Mutating a nanobody against an archaeal N-alpha-acetyltransferase 40

The target is N-alpha-acetyltransferase 40 from Archaea, or possibly one domain of it: MKLHEALPKDFDFILKLTRQNMEKIVTKEWNADWEKDVEHNFVNMWKSQGEKKIIEVDNRSIGYVWFEQHPEKKEIFINSIQIVEQFQRNGLGTGVINWLLKEAMNRNLDFVRCVVQKNNLHAKKFFEKNKFEFIEETESGILVERKDMDINY

The starting binder is a nanobody (VHH) of 121 residues: EVQLVESGGGLVQPGGSLRLSCAASGRAFSTYNMGWFRQAPGKGRELVASISKDGDITYYPDSVEGRFTISRDNAKRMVYLQMNSLRAEDTAVYYCAASRTFFSPYYYDYWGQGTQVTVSS

A model of the two together, with the target as the first chain:
């Protein structure tokens, strides 16, 4: 598994994958229009914020991770992590979490955090398996956090 | 974990201008995307402006684009909404809101109490 910087040419893949994995979850929970409400916001924020990596296996793009560092909160914050369905359950998601934990340690940060949609059972199970704690439920989702930087396999 | 207080609302004539302010308290203001929403009587809340954490990306719906400008000052923990060329249909309670995620476009996590803007001759 390799991670490399996302380039403008990767954007169509990223958008399609995000829609495939998230559309039903987000539009059902908030009665929102994907293209007008969610995609528009995603496109705008993607252009200006954070670090974006393509997840590559065997020279194929199979996912991405989009994250930010926030020194004032001592955190890496995951905006989105998405993996193609056929490659889910292969330990690739755990591999990305381990990579982020290493990045957090290298940057002298104490936490990796994310907001998970309330009805996203797969994501809840994924973060629980990766030793994230459920910290706070808000209108936008559930804040999850990992403080322990020990890599799990 | 952030508290928001709006100010600067009032009565203004059509074509006039107002500047709304939103003061944030709490830690790490710079980790929040910020938005201004409005709610007229009998209507739902609508987003009228948003600004990214670092201030580089803004969004406006067609109804206010070119008339409204959002800005932020992270050092002072302030968000502003400059409203120009105001119209009667801009009459509403205006709310400042904060979120950490983009997947909830209309459901921000922290909200102010609102400030009334009335555009009337």
């Amino acid at each position: 598994m390799k991670l490399h910087e996302a380039l403008p040419k990767d954007f169509d893949f990223i958008l399609k994958l995000t829609r495939q994995n998230m559309e039903k979850i987000v539009t059902k929970e908030w009665n929102a229009d994907w293209e007008k409400d969610v995609e528009h916001n995603f496109v705008n924020m993607w252009k200006s914020q954070g670090e974006k990596k393509i997840i590559e296996v065997d020279n194929r793009s199979i996912g991405y991770v989009w994250f930010e560092q926030h020194p004032e909160k001592k955190e890496i914050f995951i905006n989105s992590i998405q993996i193609v369905e056929q490659f889910q359950r292969n330990g690739l998601g755990t591999g990305v979490i381990n990579w982020l934990l290493k990045e957090a340690m290298n940057r002298n940060l104490d936490f990796v955090r994310c907001v998970v949609q309330k009805n996203n059972l797969h994501a809840k199970k994924f973060f629980e398996k990766n030793k994230f704690e459920f910290i706070e439920e808000t209108e936008s989702g559930i804040l999850v956090e990992r403080k322990d930087m020990d890599i799990n396999y | 974990e952030v508290q928001l207080v709006e100010s600067g609302g009032g009565l203004v004539q059509p074509g006039g201008s107002l500047r709304l302010s939103c003061a944030a308290s709490g830690r790490a203001f710079s980790t929040y995307n910020m938005g201004w929403f409005r709610q007229a009587p009998g209507k739902g809340r609508e987003l009228v402006a948003s600004i990214s954490k670092d201030g580089d990306i803004t969004y406006y719906p067609d109804s206010v684009e070119g008339r409204f400008t959002i800005s932020r000052d992270n050092a002072k923990r302030m968000v502003y909404l400059q409203m120009n060329s105001l119209r009667a249909e801009d009459t509403a309670v205006y709310y400042c809101a904060a979120s950490r995620t983009f997947f909830s476009p209309y459901y921000y996590d922290y909200w102010g109490q609102g400030t009334q803007v009335t555009v009337s001759s």

Residues are numbered sequentially along each chain, without an antibody numbering scheme. The structures here are models, so every effect on binding is a prediction rather than a measurement.

The site spans helices and strands of the target. The binder's CDR1 lies against target H70, E72 and K73, and its CDR2 against target N44, M45, S48, Q49 and E68. CDR3 reaches from a largely hydrophobic surface, including target V26, W30, F42 and W66, to polar target residues such as D37, T138 and S140. Each trial makes one mutation in the binder and compares it with the reference, the best design so far.

Trial 1 is T31L, in CDR1, which likely leaves complex formation about unchanged. The threonine rests against target H70, E72 and K73, while leucine keeps only H70 and K73. Binder S30 loses its hydrogen bond to target E72, but binder R100 gains one to target H70, so losses and gains may cancel. The starting design remains the reference.

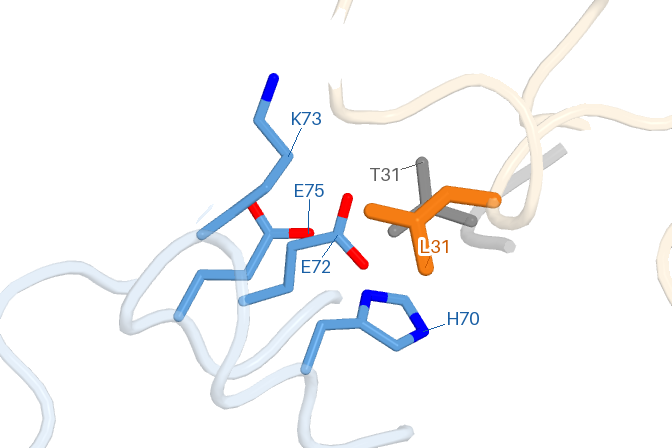
T31L beside target H70, E72, K73 and E75, with the old side chain in gray, the new one in orange and target residues in blue. These views use one predicted model apiece and draw its polar contacts as dashes; the text goes by what most predictions agree on, which may be fewer bonds.

Trial 2 applies F103L to CDR3, and it is predicted to be roughly neutral for binding. Phenylalanine contacts target T18, M22, V26 and S80, and leucine contacts M22, V26 and F42. A smaller hydrophobic side chain appears to serve about as well on this nonpolar surface. The reference keeps F103.

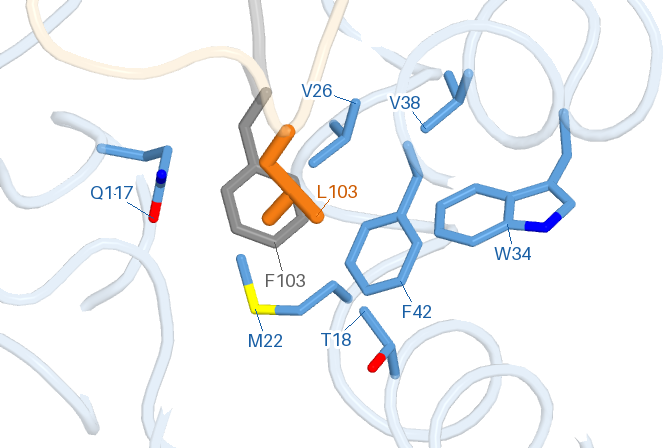
F103L with target T18, M22, V26 and F42 among the surrounding residues.

Trial 3 evaluates T31W, and the predicted effect on binding is strongly unfavorable. The model no longer places the binder reliably, so there are no new contacts to interpret. An indole ring may be too bulky for threonine's place against target H70, E72 and K73. The mutation is dropped.

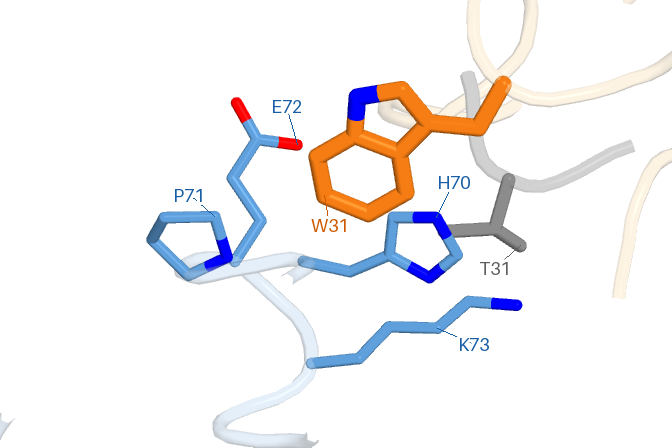
T31W near target H70, P71, E72 and K73.

With trial 4, D54N in CDR2, predicted affinity improves over the reference. Aspartate only grazes target S48 and Q49, whereas asparagine forms a hydrogen bond to S48. The amide is about the same size but is uncharged and can donate hydrogen bonds, which plausibly suits this polar spot. Binder F103 also gains contact with target V38, while binder N33 leaves target M45. The D54N design becomes the reference.

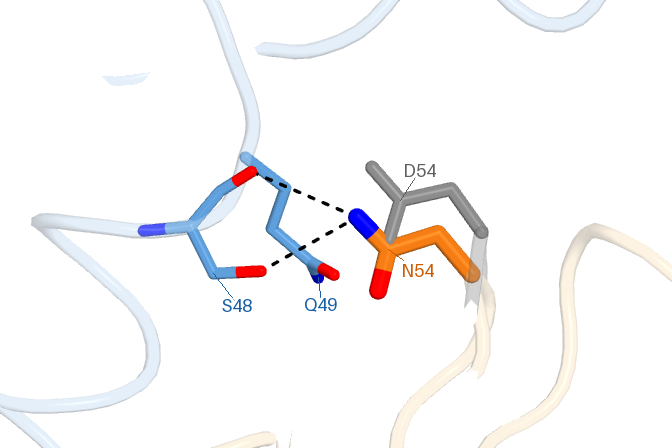
D54N next to target S48 and Q49.

For trial 5, Y110K in CDR3, the computed effect on binding is unfavorable. In the reference, the tyrosine hydrogen-bonds to target E136. Lysine could in principle form a salt bridge with that glutamate, yet it hardly reaches it, and binder Y32 also loses its packing against target K73. Opposite charges seem to help little unless geometry brings them together. Y110 stays.

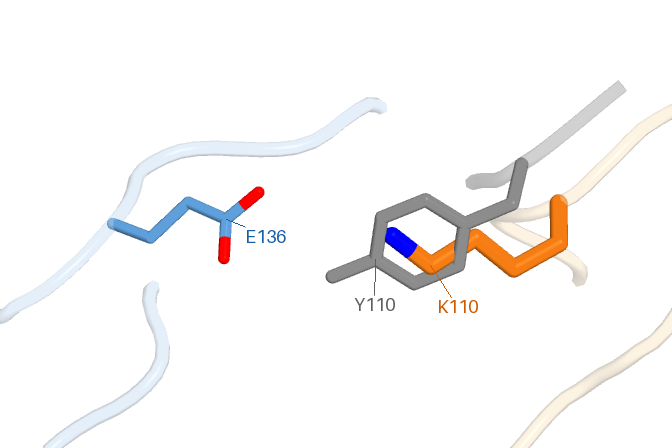
Y110K and target E136.

Trial 6, S104G in CDR3, likely disfavors complex formation. Serine sits against target W30, and glycine makes no lasting contact. The neighbors suffer too: binder F103 leaves target V38, and binder Y106 loses both its hydrogen bond and its packing with target D37. Glycine's extra backbone freedom may loosen this part of the loop. The reference is unchanged.

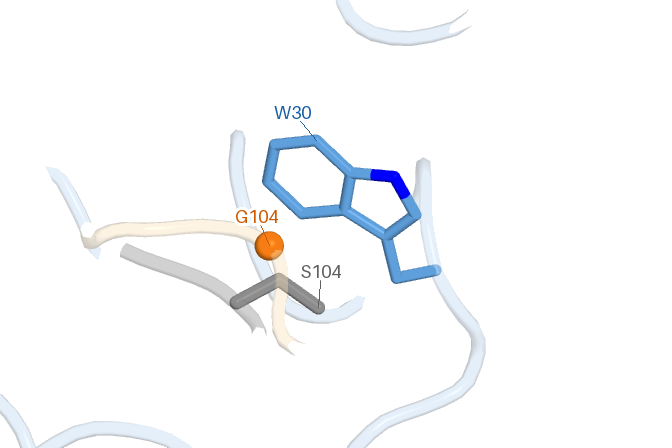
S104G beside target W30.

Trial 7 applies D109N to CDR3, and it is predicted to be highly detrimental to binding. The aspartate packs against target T138 and hydrogen-bonds to T138, S140 and the S140 backbone. With asparagine, no dependable binding arrangement emerges. A carboxylate accepts hydrogen bonds through both oxygens, and turning one into a donor probably breaks this network. The substitution that helps at binder position 54 thus has the opposite predicted effect here, and D109 is kept.

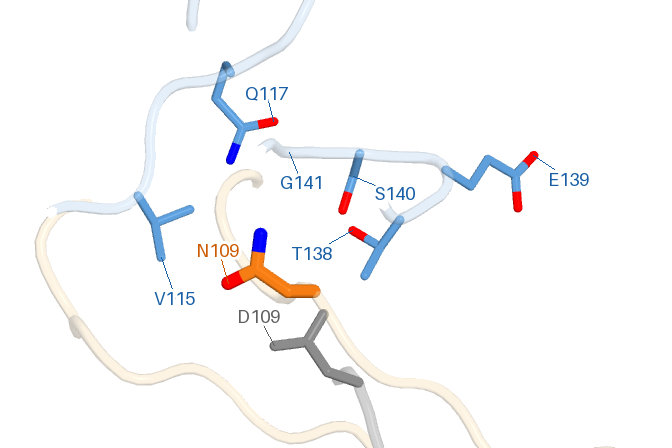
D109N with target T138, E139 and S140 among the nearby residues.

Trial 8 tests Y32L in CDR1, and the prediction for binding is strongly unfavorable. The tyrosine both hydrogen-bonds to target K73 and packs against it, and the leucine variant cannot be positioned with confidence. Leucine lacks the hydroxyl and the flat ring, and this trial cannot say which matters more. Binder Y32 stays.

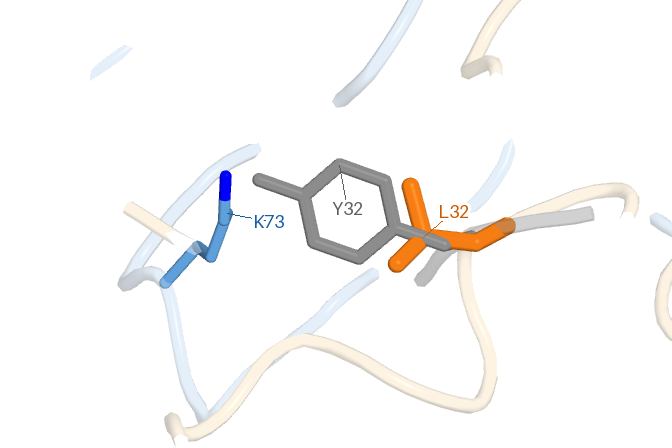
Binder mutation Y32L next to target K73.

In trial 9, Y107A in CDR3, predicted affinity rises above that of the reference. Alanine touches the same target residues as tyrosine: W30, E139 and S140. Binder D109 gains a hydrogen bond to the target E139 backbone, while binder F103 loses contact with target W30. The ring is evidently dispensable in the model, and removing it may let CDR3 settle closer to the target's E139 loop. Y107A joins D54N in the reference.

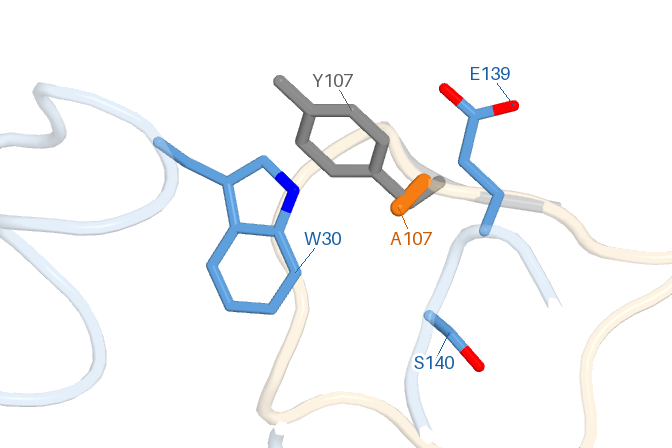
Y107A with target W30, E139 and S140.

For trial 10, N54S in CDR2, the expected effect on binding is unfavorable. The reference asparagine hydrogen-bonds to target S48, including its backbone, whereas serine merely brushes target Q49. Serine can donate a hydrogen bond too, but is probably too short to do so here. Together with the aspartate result, this suggests that both reach and the amide group matter. N54 is retained.

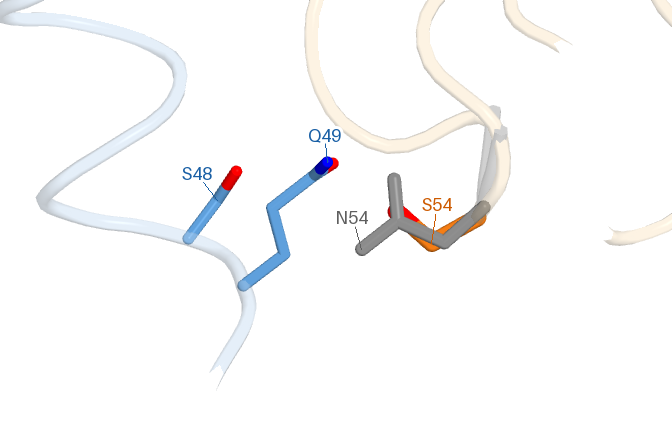
N54S near target S48 and Q49.

Trial 11, P105R in CDR3, likely favors complex formation. Proline packs against target W30 and D37, and arginine instead hydrogen-bonds to target H40. Binder K53 gains contact with target Q49, binder F103 trades target V38 for W30, and binder S104 loses its contacts with target S140. A long, positive side chain may suit this polar helix face near the acidic D37, though removing proline's constraint on the backbone could also contribute. P105R is carried forward.

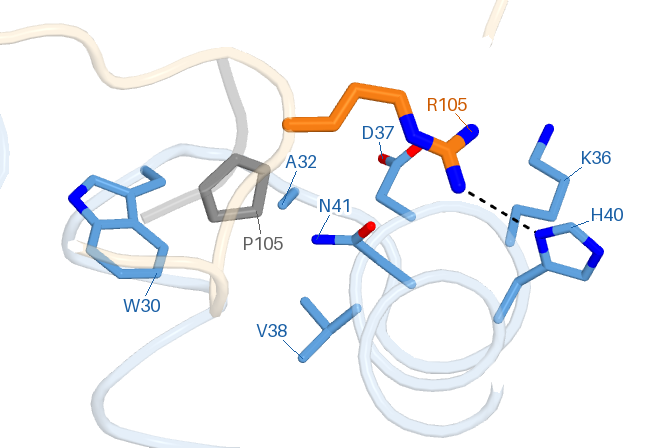
P105R with target W30, D37, H40 and N41 among the surrounding residues.

Trial 12 applies T31Q to the updated reference, and it is predicted to be very detrimental to binding. Glutamine keeps target H70 and K73 but loses E72. Binder N54 loses its hydrogen bond to target S48 and binder R100 its packing against target K73, while binder F102 gains target S80. Leucine makes the same direct contacts in the starting design with no clear penalty, so these contacts do not explain so large a drop. T31 stays.

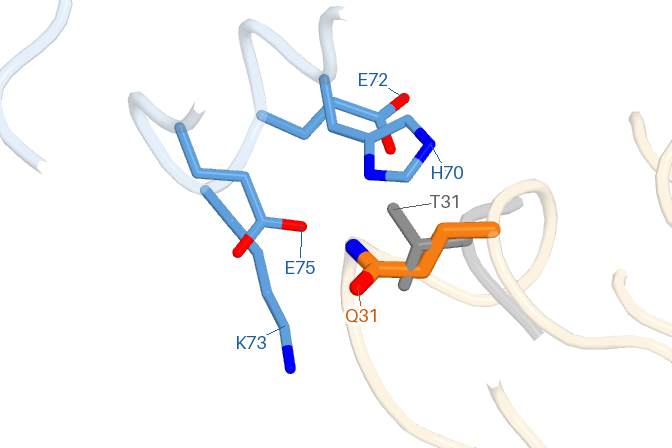
T31Q beside target H70, E72, K73 and E75.

Trial 13 evaluates S104G on this later reference, and the prediction for binding is unfavorable. Glycine again gives up the contact with target W30. Binder R105 gains a salt bridge to target D37, but binder R100 comes near the like-charged target R113, and binder F103 shifts from target T18 to V26. Two such results on different references suggest that position 104 benefits from having a side chain. Glycine is not adopted.

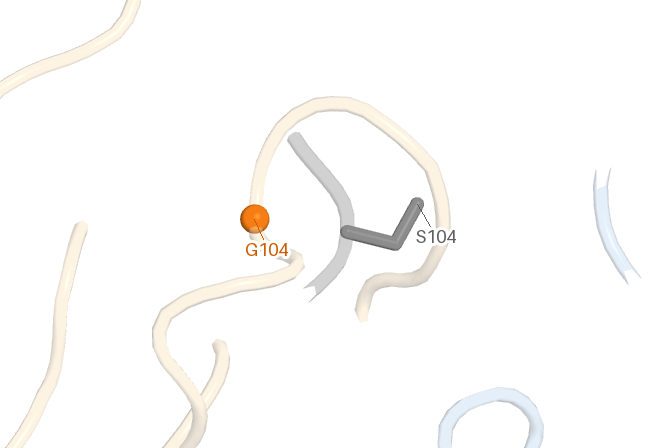
S104G with the old binder overlaid on the new pose and no target residue near enough to draw.

With trial 14, T31F, predicted affinity falls far below that of the reference. Phenylalanine keeps target H70 and E72 but loses K73. The hydrogen bonds from binder S30 to target E72 and from binder Y32 to target K73 both disappear, as does the packing of binder K53 against target E68. As with tryptophan, a bulky ring seems to disturb the seating of CDR1. The reference keeps threonine.

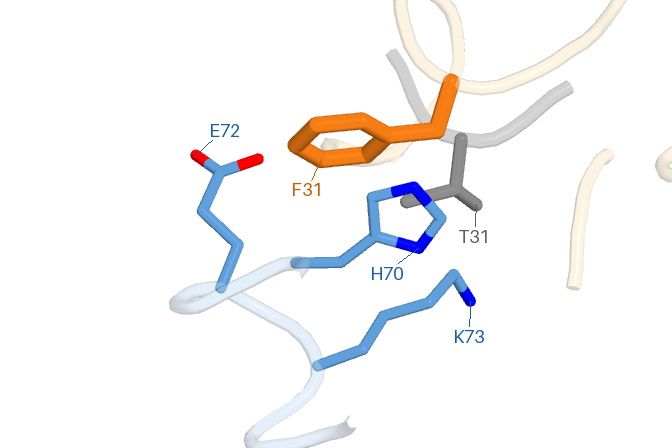
T31F against target H70, E72 and K73.

For trial 15, F103L on the current reference, the computed effect on binding is about neutral. Phenylalanine now packs against target T18, W30, F42 and S80, while leucine only skims V26, D37, V38 and Q117. The contacts do not explain why this costs so little, but the result agrees with trial 2 that the ring is not essential. F103 remains.

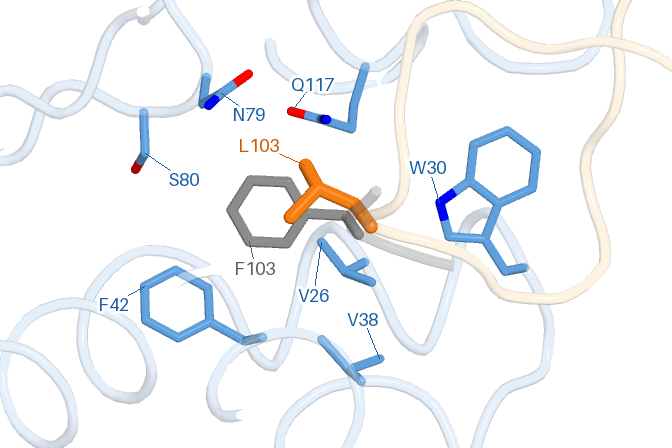
F103L with target V26, W30, V38, F42, S80 and Q117 among the nearby residues.

Trial 16, S104M, likely favors complex formation. Serine touches target W30, whereas methionine packs against target M45 and hydrogen-bonds through its backbone to target N41. Its flexible, nonpolar side chain may draw the loop toward this helix. Binder T31 and K53 gain hydrogen bonds to target K73 and H70, respectively, and binder R100 trades packing on target K73 for L143. Binder K53 loses its packing on target E68, and binder N54 its hydrogen bond to target S48, so the gain probably reflects a wider adjustment. S104M is kept.

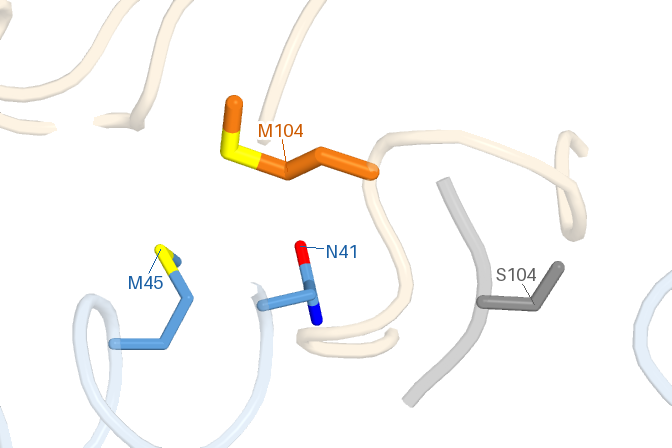
S104M near target N41 and M45, with the old binder overlaid on the new pose.

The best design overall carries D54N, S104M, P105R and Y107A. It is predicted to bind far better than the start, and its interface is modeled with confidence. Its sequence is: EVQLVESGGGLVQPGGSLRLSCAASGRAFSTYNMGWFRQAPGKGRELVASISKNGDITYYPDSVEGRFTISRDNAKRMVYLQMNSLRAEDTAVYYCAASRTFFMRYAYDYWGQGTQVTVSS

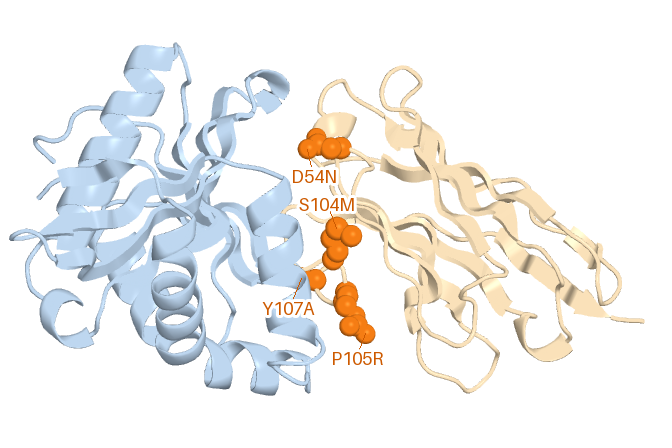
The whole final complex, with the target in pale blue, the binder in pale orange and the side chains that differ from the start as orange spheres.

Against this target, the predictions favor a binder that keeps its polar anchors: an aspartate at 109 for target T138 and S140, a tyrosine at 32 for target K73, and a tyrosine at 110 for target E136. They disfavor asparagine, leucine and lysine at those positions, respectively. Binder position 31 suits a compact threonine. Leucine is tolerated there in the starting design, but glutamine and the aromatic rings tried are best avoided. Binder position 54 does better with asparagine than with aspartate or serine, although in the final model it is binder D56 that hydrogen-bonds to target S48.

In the middle of CDR3, binder F102 packs against target F42, M45, W66 and N79, and binder Y106 against target W30 and D37, though neither is tested by mutation. Between and beside them, the predictions accept phenylalanine or leucine at 103 and favor methionine at 104, facing target M45, while disfavoring glycine there. They also favor arginine at 105, which ends in a salt bridge with target D37, and a small alanine at 107, beside target W30 and S140.